# A nanobody against a DUF2577 protein

The target was a DUF2577 domain-containing protein from Eubacteriales, and the sequence used may represent just one domain of it.

Target sequence: MQRFINTLKQISENERQAALPMTICFGKVIALSPFRVQIDQKLVLTKEFFIVKSGVSASSFKVGDVLILFRNDGGQKYLVFDKKGAL

The binding site consisted mainly of strands and their neighbouring loops. It offered nonpolar side chains such as Phe26, Ile30 and Val44 among polar and charged ones such as Arg36, Gln38, Lys42 and Thr46.

The binder was a nanobody of 120 residues, which met the site chiefly through its three variable loops, CDR1, CDR2 and CDR3.

Starting binder sequence: QVQLQESGGGSVQAGGSLRLSCVASGSSFIFNIMDWYRQAPGKQRELVAGIFSDRRADYGDFVKGRFTISRDNAKNTVYLQMDSLKPEDTAVYYCAALRLLPGFDYEDYWGHGTQVTVSS

The predicted pose of the binder on its target:
Amino acid sequence: MQRFINTLKQISENERQAALPMTICFGKVIALSPFRVQIDQKLVLTKEFFIVKSGVSASSFKVGDVLILFRNDGGQKYLVFDKKGAL
Amino acid sequence: QVQLQESGGGSVQAGGSLRLSCVASGSSFIFNIMDWYRQAPGKQRELVAGIFSDRRADYGDFVKGRFTISRDNAKNTVYLQMDSLKPEDTAVYYCAALRLLPGFDYEDYWGHGTQVTVSS
């Protein structure tokens, strides 16, 4: 009985670790060529960290734009959703 | 007070090489980014290359592998190795340093520039 319970615990932990949850975060465009987005006071990301939809490039943005980003916590990639608006 | 001092500019024939240096003094911190910009007469200032405190580098598209940026964090110094120079590379080259702040802010500091002249 105890061996079976320990196996189930290990399977559950492996499934949780295999999950790659997405987190909403924000970044500010600080340069266009080369492309730079500031995430926090210590982190600036370059173009290789971003995924954009078809038709979007650095010229789609302006310095100062705040972007809505989805981060894959298991990977070092950020999906650019859109510019942040105000209601 | 932070001061940036460029050196290594000068005149060179097309196809030649130059190495620029920029020393930052008066800082108790390591800058998050150190950059080289250039500005030719009648043109807008453009970012040539930048290097992060983790030594990751990025380059303007016009560089096309001809320039290499590096930094020495212990000396607060950034270097730009410029190879295969062309007349269109003629400009004043400025060193800049960025300290990232909370709230997506930053402080930037600028040198006075060094002239690079490439003759055909």

Residues are numbered sequentially along each chain, not by an antibody convention. Every structure and outcome here reflects how a prediction model saw the interface, and none came from a laboratory measurement. Each candidate carried one replacement and was compared with the current lead, initially the starting design.

## CDR2 and its neighbours

The first candidate was Arg56Leu. In CDR2, the binder's Arg56 made a hydrogen bond to the target's Thr46. With this replacement, predicted engagement with the target was impaired. Leu56 found no stable partner, probably because a shorter, purely hydrocarbon side chain could not supply the hydrogen bond.

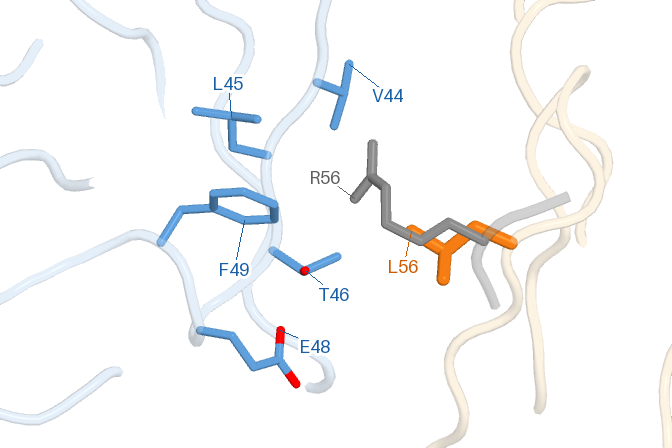
Arg56Leu near target Val44, Thr46 and Glu48, with the old side chain in gray, the new one in orange and target residues in blue. Throughout, dashed lines are the polar contacts of just the one model drawn; the text counts only contacts that most of the models share.

Phe52Val altered a CDR2 ring that rested against the target's Val44 and Thr46. As a variant of the current lead, it was a weaker predicted binder. Val52 kept both partners and also touched Arg36, while binder Ser53 gained a hydrogen bond to the Val44 backbone and binder Phe104 a backbone hydrogen bond to Lys28. These additions did not explain the decline, though valine may have covered the surface less fully than the ring had.

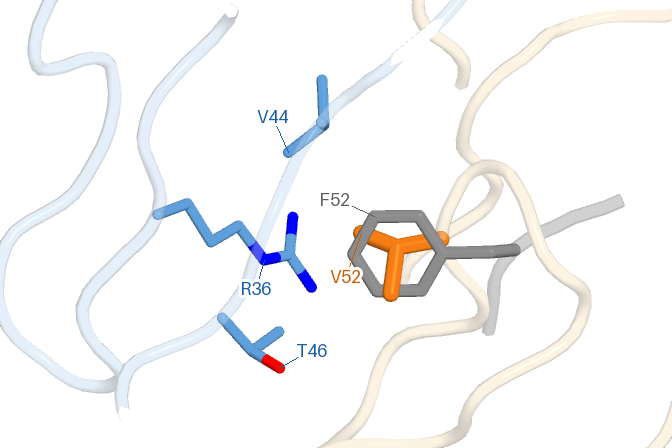
Phe52Val beside target Arg36, Val44 and Thr46.

Asp58Phe replaced a CDR2 residue that lay against the target's Pro34 and formed a salt bridge with its Arg36. Had it been adopted, the target was expected to be held far more weakly. The model could not place this binder with confidence. Removing the charge partner of an arginine and inserting a bulky ring could both have contributed.

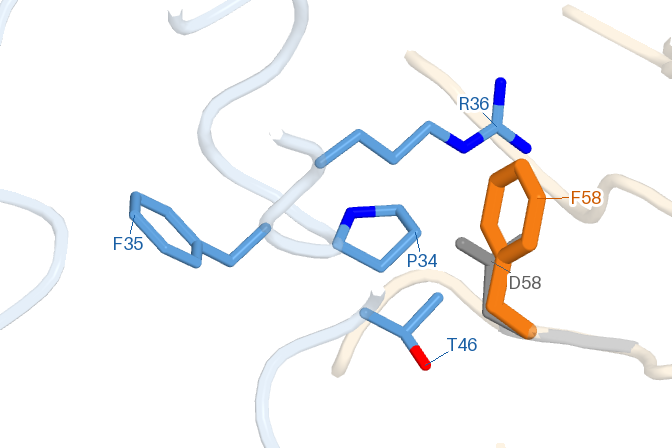
Asp58Phe laid onto the earlier design's pose, near target Pro34 and Arg36.

Phe104Tyr lay in CDR3, where the binder's phenylalanine nestled against target Phe26, Lys28 and Ile39. The variant's computed affinity roughly matched that of the current lead, and it was not carried forward. Tyr104 kept those contacts and added a hydrogen bond to the Phe26 backbone. A new hydrogen bond may yield little when its polar groups must first give up water.

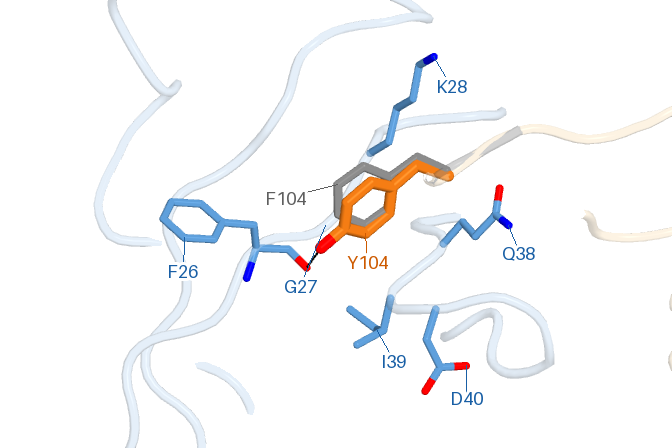
Phe104Tyr among target Phe26, Lys28 and Ile39.

Arg56Lys changed the CDR2 side chain that hydrogen-bonded to target Thr46. For this variant, the modelled interface bound about as well as before, and the lead kept arginine. Lys56 preserved the bond and added a salt bridge to target Glu48. Taken with the leucine result, this suggested that a long, positively charged hydrogen-bond donor suited the position, and that the extra ion pair added little.

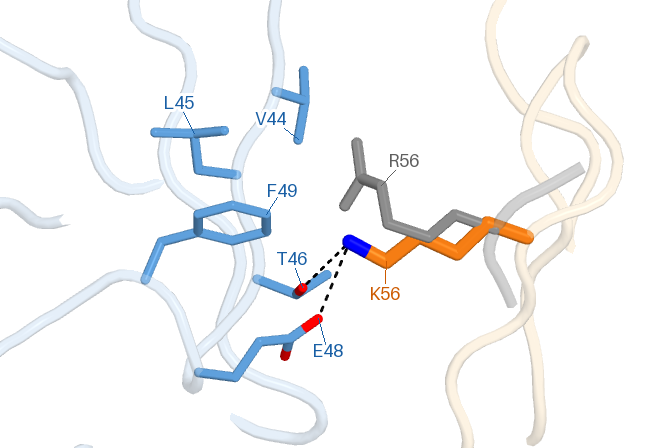
Arg56Lys near target Thr46 and Glu48.

Asp58Glu lengthened the binder's acid beside target Pro34 and Arg36 by one carbon. With this replacement, predicted engagement suffered. Glu58 retained the salt bridge but lay against Thr46 instead of Pro34. Elsewhere, binder Ile33 reached Arg36, and Phe104 made a backbone hydrogen bond to Lys28. Charge alone was apparently insufficient, and the shorter reach of aspartate seemed to fit better.

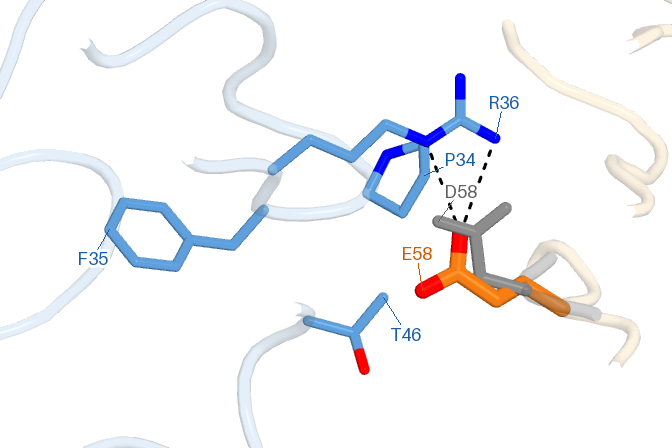
Asp58Glu with target Pro34, Arg36 and Thr46.

Asp58Ser put a small, neutral side chain at the same binder position, next to target Pro34 and Arg36. Relative to the current lead, it was predicted to be a much weaker binder. No reliable arrangement of the complex emerged. Since serine was unlikely to crowd anything, the missing negative charge was the more plausible cause.

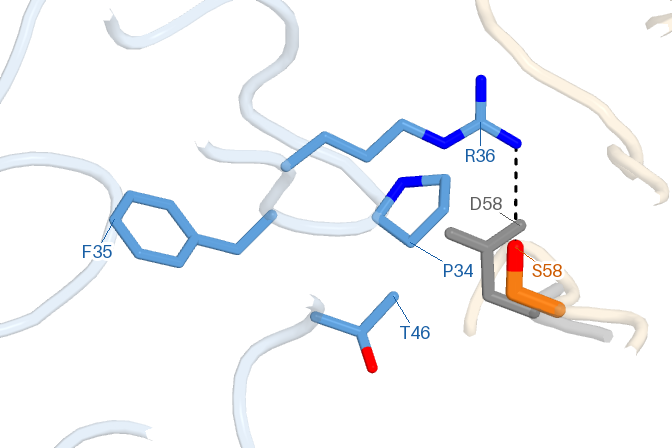
Asp58Ser near target Pro34 and Arg36.

## The surface from Pro34 to Thr46

Asn32His changed a CDR1 residue that only grazed the target's Gln41 and Lys42. With histidine adopted, the target was expected to be held more weakly. His32 did settle against Lys42, so the contacts offered no clear reason for the loss.

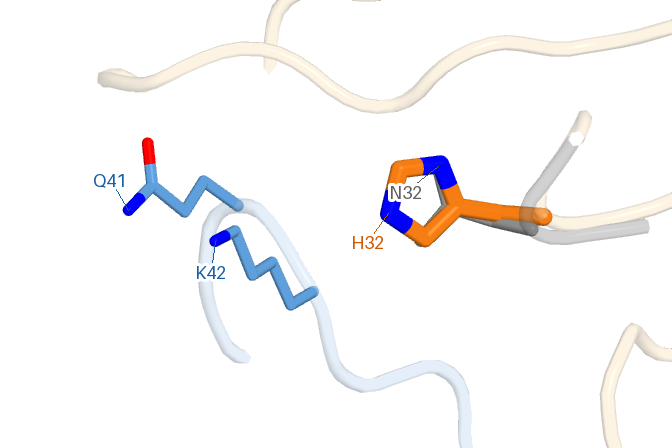
Asn32His beside target Gln41 and Lys42.

Gly50Trp introduced the largest side chain at a CDR2 position that had only brushed target Arg36. The variant's computed affinity fell far below that of the current lead, and its placement on the target was uncertain. Glycine may have left room for Arg36 to approach the binder's acidic residues, room that an indole ring would have filled.

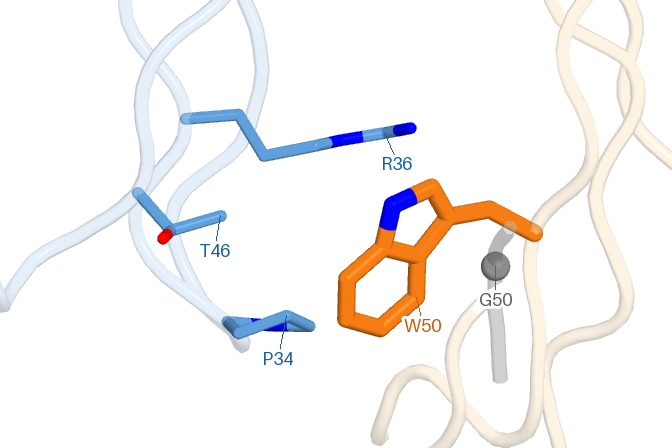
Gly50Trp near target Pro34, Arg36 and Thr46.

Asp58Arg reversed the charge of the binder residue that touched target Pro34 and paired with Arg36. The interface of this variant was predicted to bind far worse. No trustworthy pose was found, consistent with repulsion between two arginines. At this position, every replacement that removed the negative charge had fared far worse, whereas glutamate, which kept it, had cost less.

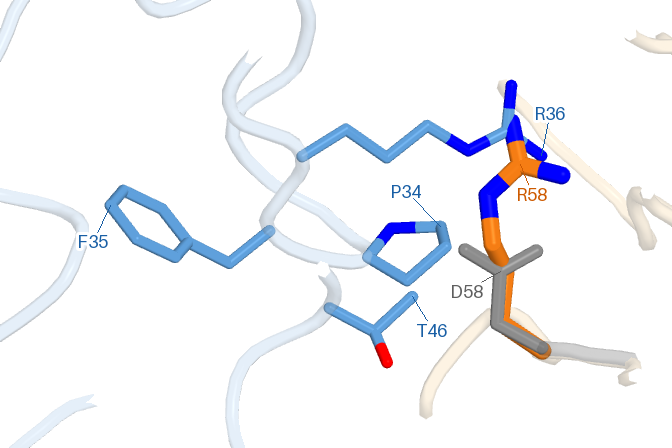
Asp58Arg laid onto the earlier design's pose, near target Pro34 and Arg36.

Leu100Asn affected CDR3, where the binder's leucine lay against target Gln41, Lys42 and Val44. On taking asparagine, the binder's predicted engagement was severely impaired. The model settled on no convincing complex. Asparagine resembles leucine in shape but is polar, so it was probably a poor partner for Val44 and the hydrocarbon portions of the glutamine and lysine side chains.

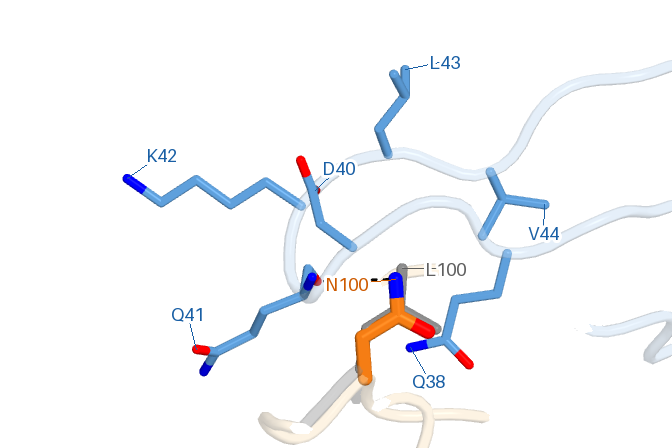
Leu100Asn near target Gln41, Lys42 and Val44.

Leu100Ile offered an isomer of the binder's leucine to the same target residues, Gln41, Lys42 and Val44. This variant was a weaker predicted binder than the current lead. Ile100 touched Gln38 and Val44 but lost Gln41 and Lys42, and binder Phe104 lost its contact with Ile39. Nonpolar character seemed to limit the damage compared with asparagine, but branching closer to the backbone may have shifted the loop.

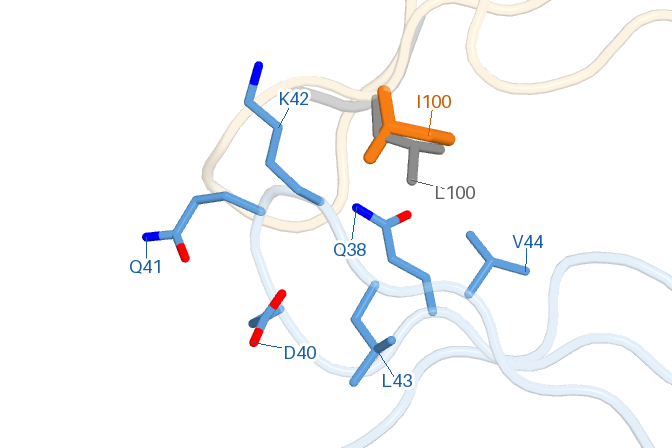
Leu100Ile among target Gln38, Gln41, Lys42 and Val44.

Ile33Tyr enlarged a CDR1 side chain that sat against the target's Val44. Had it been adopted, the modelled hold on the target would have been far weaker. The binder could no longer be positioned reliably. A long, rigid phenol probably did not fit where a compact aliphatic group had met the valine.

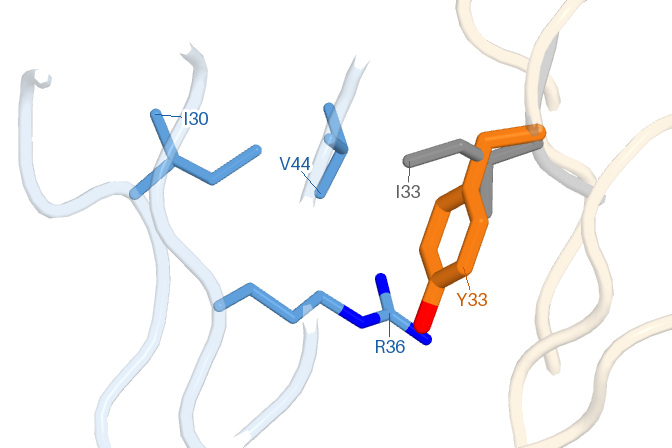
Ile33Tyr laid onto the earlier design's pose, near target Ile30, Arg36 and Val44.

## CDR3 and CDR1 along the target's strands

Asp108Gln neutralized a CDR3 residue that had no lasting contact with the target. The variant's computed affinity rose above that of the current lead, and it became the new lead. Gln108 made no lasting contact either, but binder Phe104 gained a backbone hydrogen bond to target Lys28. That bond had also appeared in candidates with weaker predictions, so it was not a sufficient explanation. An indirect effect on the loop's shape or charge was possible.

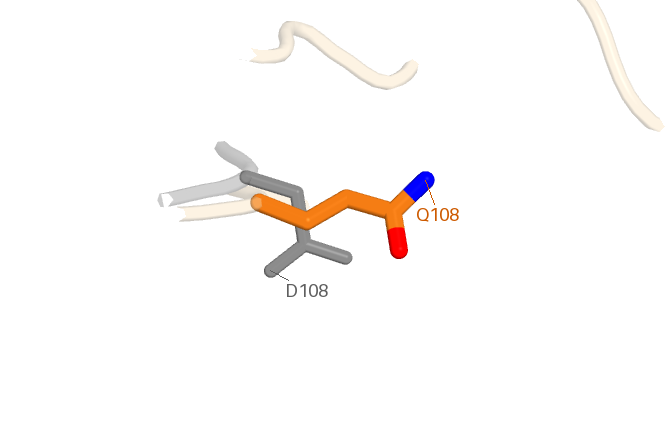
Asp108Gln, with no target residue close enough to be drawn.

Asp35Ser, made on the lead carrying Gln108, removed a CDR1 carboxylate that formed a salt bridge with target Arg36. For this variant, the interface was predicted to bind far worse. The model gave no dependable binding arrangement, although the binder still had Asp58. This suggested that Arg36 needed both acidic partners, and that neither could cover for the other.

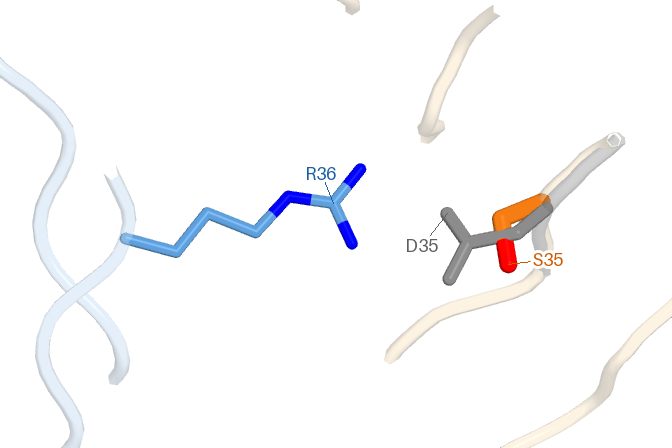
Asp35Ser laid onto the earlier design's pose, beside target Arg36.

Phe104Leu exchanged the CDR3 ring that touched target Phe26, Lys28 and Ile39, at a residue whose backbone now also hydrogen-bonded to Lys28. With leucine in place, predicted engagement was enhanced, and the replacement joined Gln108 in the current lead. Leu104 kept all those interactions and additionally reached Gly27 and Gln38. A smaller, more flexible nonpolar side chain may have settled closer to the strands than the rings of phenylalanine or tyrosine could.

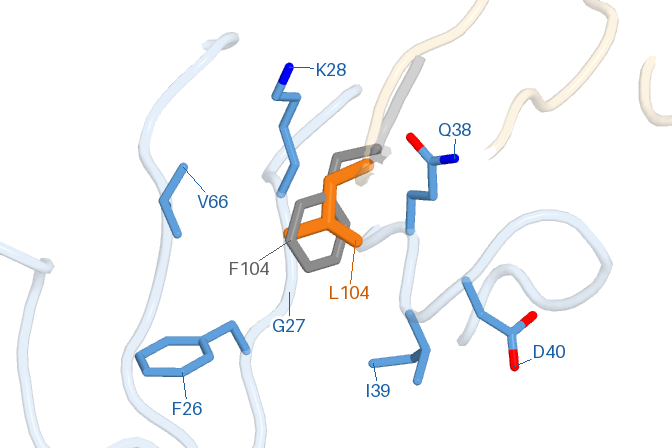
Phe104Leu among target Phe26, Gly27, Lys28, Gln38 and Ile39.

Asp105Thr changed the next CDR3 residue, which made a backbone hydrogen bond to target Gln38. It was predicted to be about as effective a binder as the current lead, which kept aspartate. Thr105 made the same bond. Because the interaction used the main chain, the side chain's identity probably mattered little.

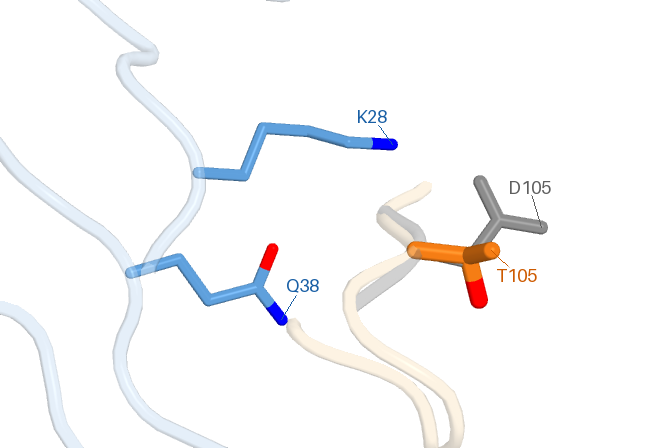
Asp105Thr near target Lys28 and Gln38.

Leu100Asn was then tried on the lead carrying Leu104 and Gln108, in which binder Leu100 touched target Gln38, Gln41, Lys42, Leu43 and Val44. With asparagine adopted, the target was expected to be held far more weakly. This time contacts could be read: Asn100 touched Gln38 and Gln41 and hydrogen-bonded to the backbone of Asp40 and Gln41. However, it no longer reached Lys42, Leu43 or Val44, and binder Leu101 lost its backbone hydrogen bond to Gln38. The new polar bonds apparently could not make up for the lost nonpolar packing.

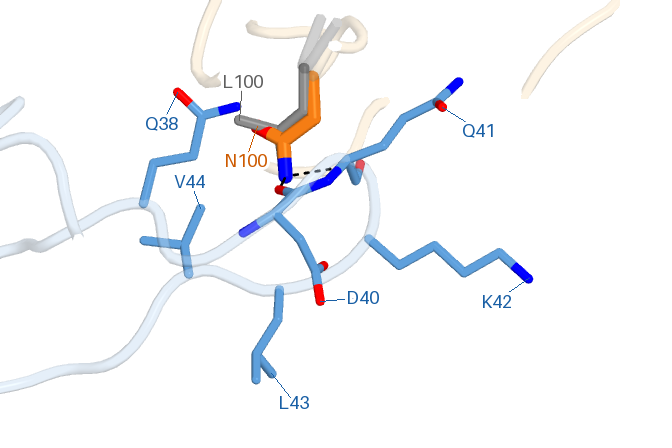
Leu100Asn beside the target stretch from Gln38 to Val44.

## The interface as a whole

The best design overall carried Phe104Leu and Asp108Gln. Its predicted binding was far better than that of the starting design, although confidence in the modelled interface was only moderate.

Final binder sequence: QVQLQESGGGSVQAGGSLRLSCVASGSSFIFNIMDWYRQAPGKQRELVAGIFSDRRADYGDFVKGRFTISRDNAKNTVYLQMDSLKPEDTAVYYCAALRLLPGLDYEQYWGHGTQVTVSS

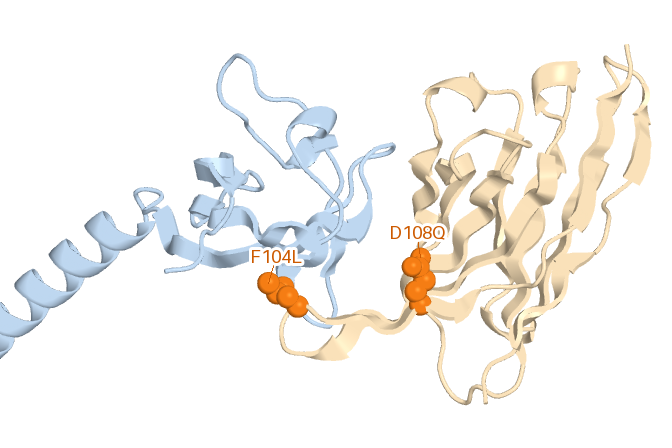
The final complex, with the target in pale blue, the binder in pale orange and the side chains that differ from the start as orange spheres.

The predictions favored two acidic binder residues, Asp35 and Asp58, around the target's Arg36, with small Gly50 nearby. Around target Val44, they favored compact Ile33, aromatic Phe52 and, at position 100, leucine over its isomer. A long, basic side chain suited binder position 56, where Arg56 bonded to the Val44 backbone in the final model. Leucine was preferred at 104, against target Phe26, Lys28 and Ile39, and glutamine over aspartate at 108, for reasons that remained unclear. Position 105, which bonded through its backbone, tolerated threonine.

The changes to avoid, by these predictions, were removing either acid, lengthening Asp58, adding large rings at 33 or 50, making 100 polar, and using valine at 52, leucine at 56 or histidine at 32. Overall, the modelled target preferred well-placed negative charge at Arg36 and closely fitting nonpolar side chains along its strands.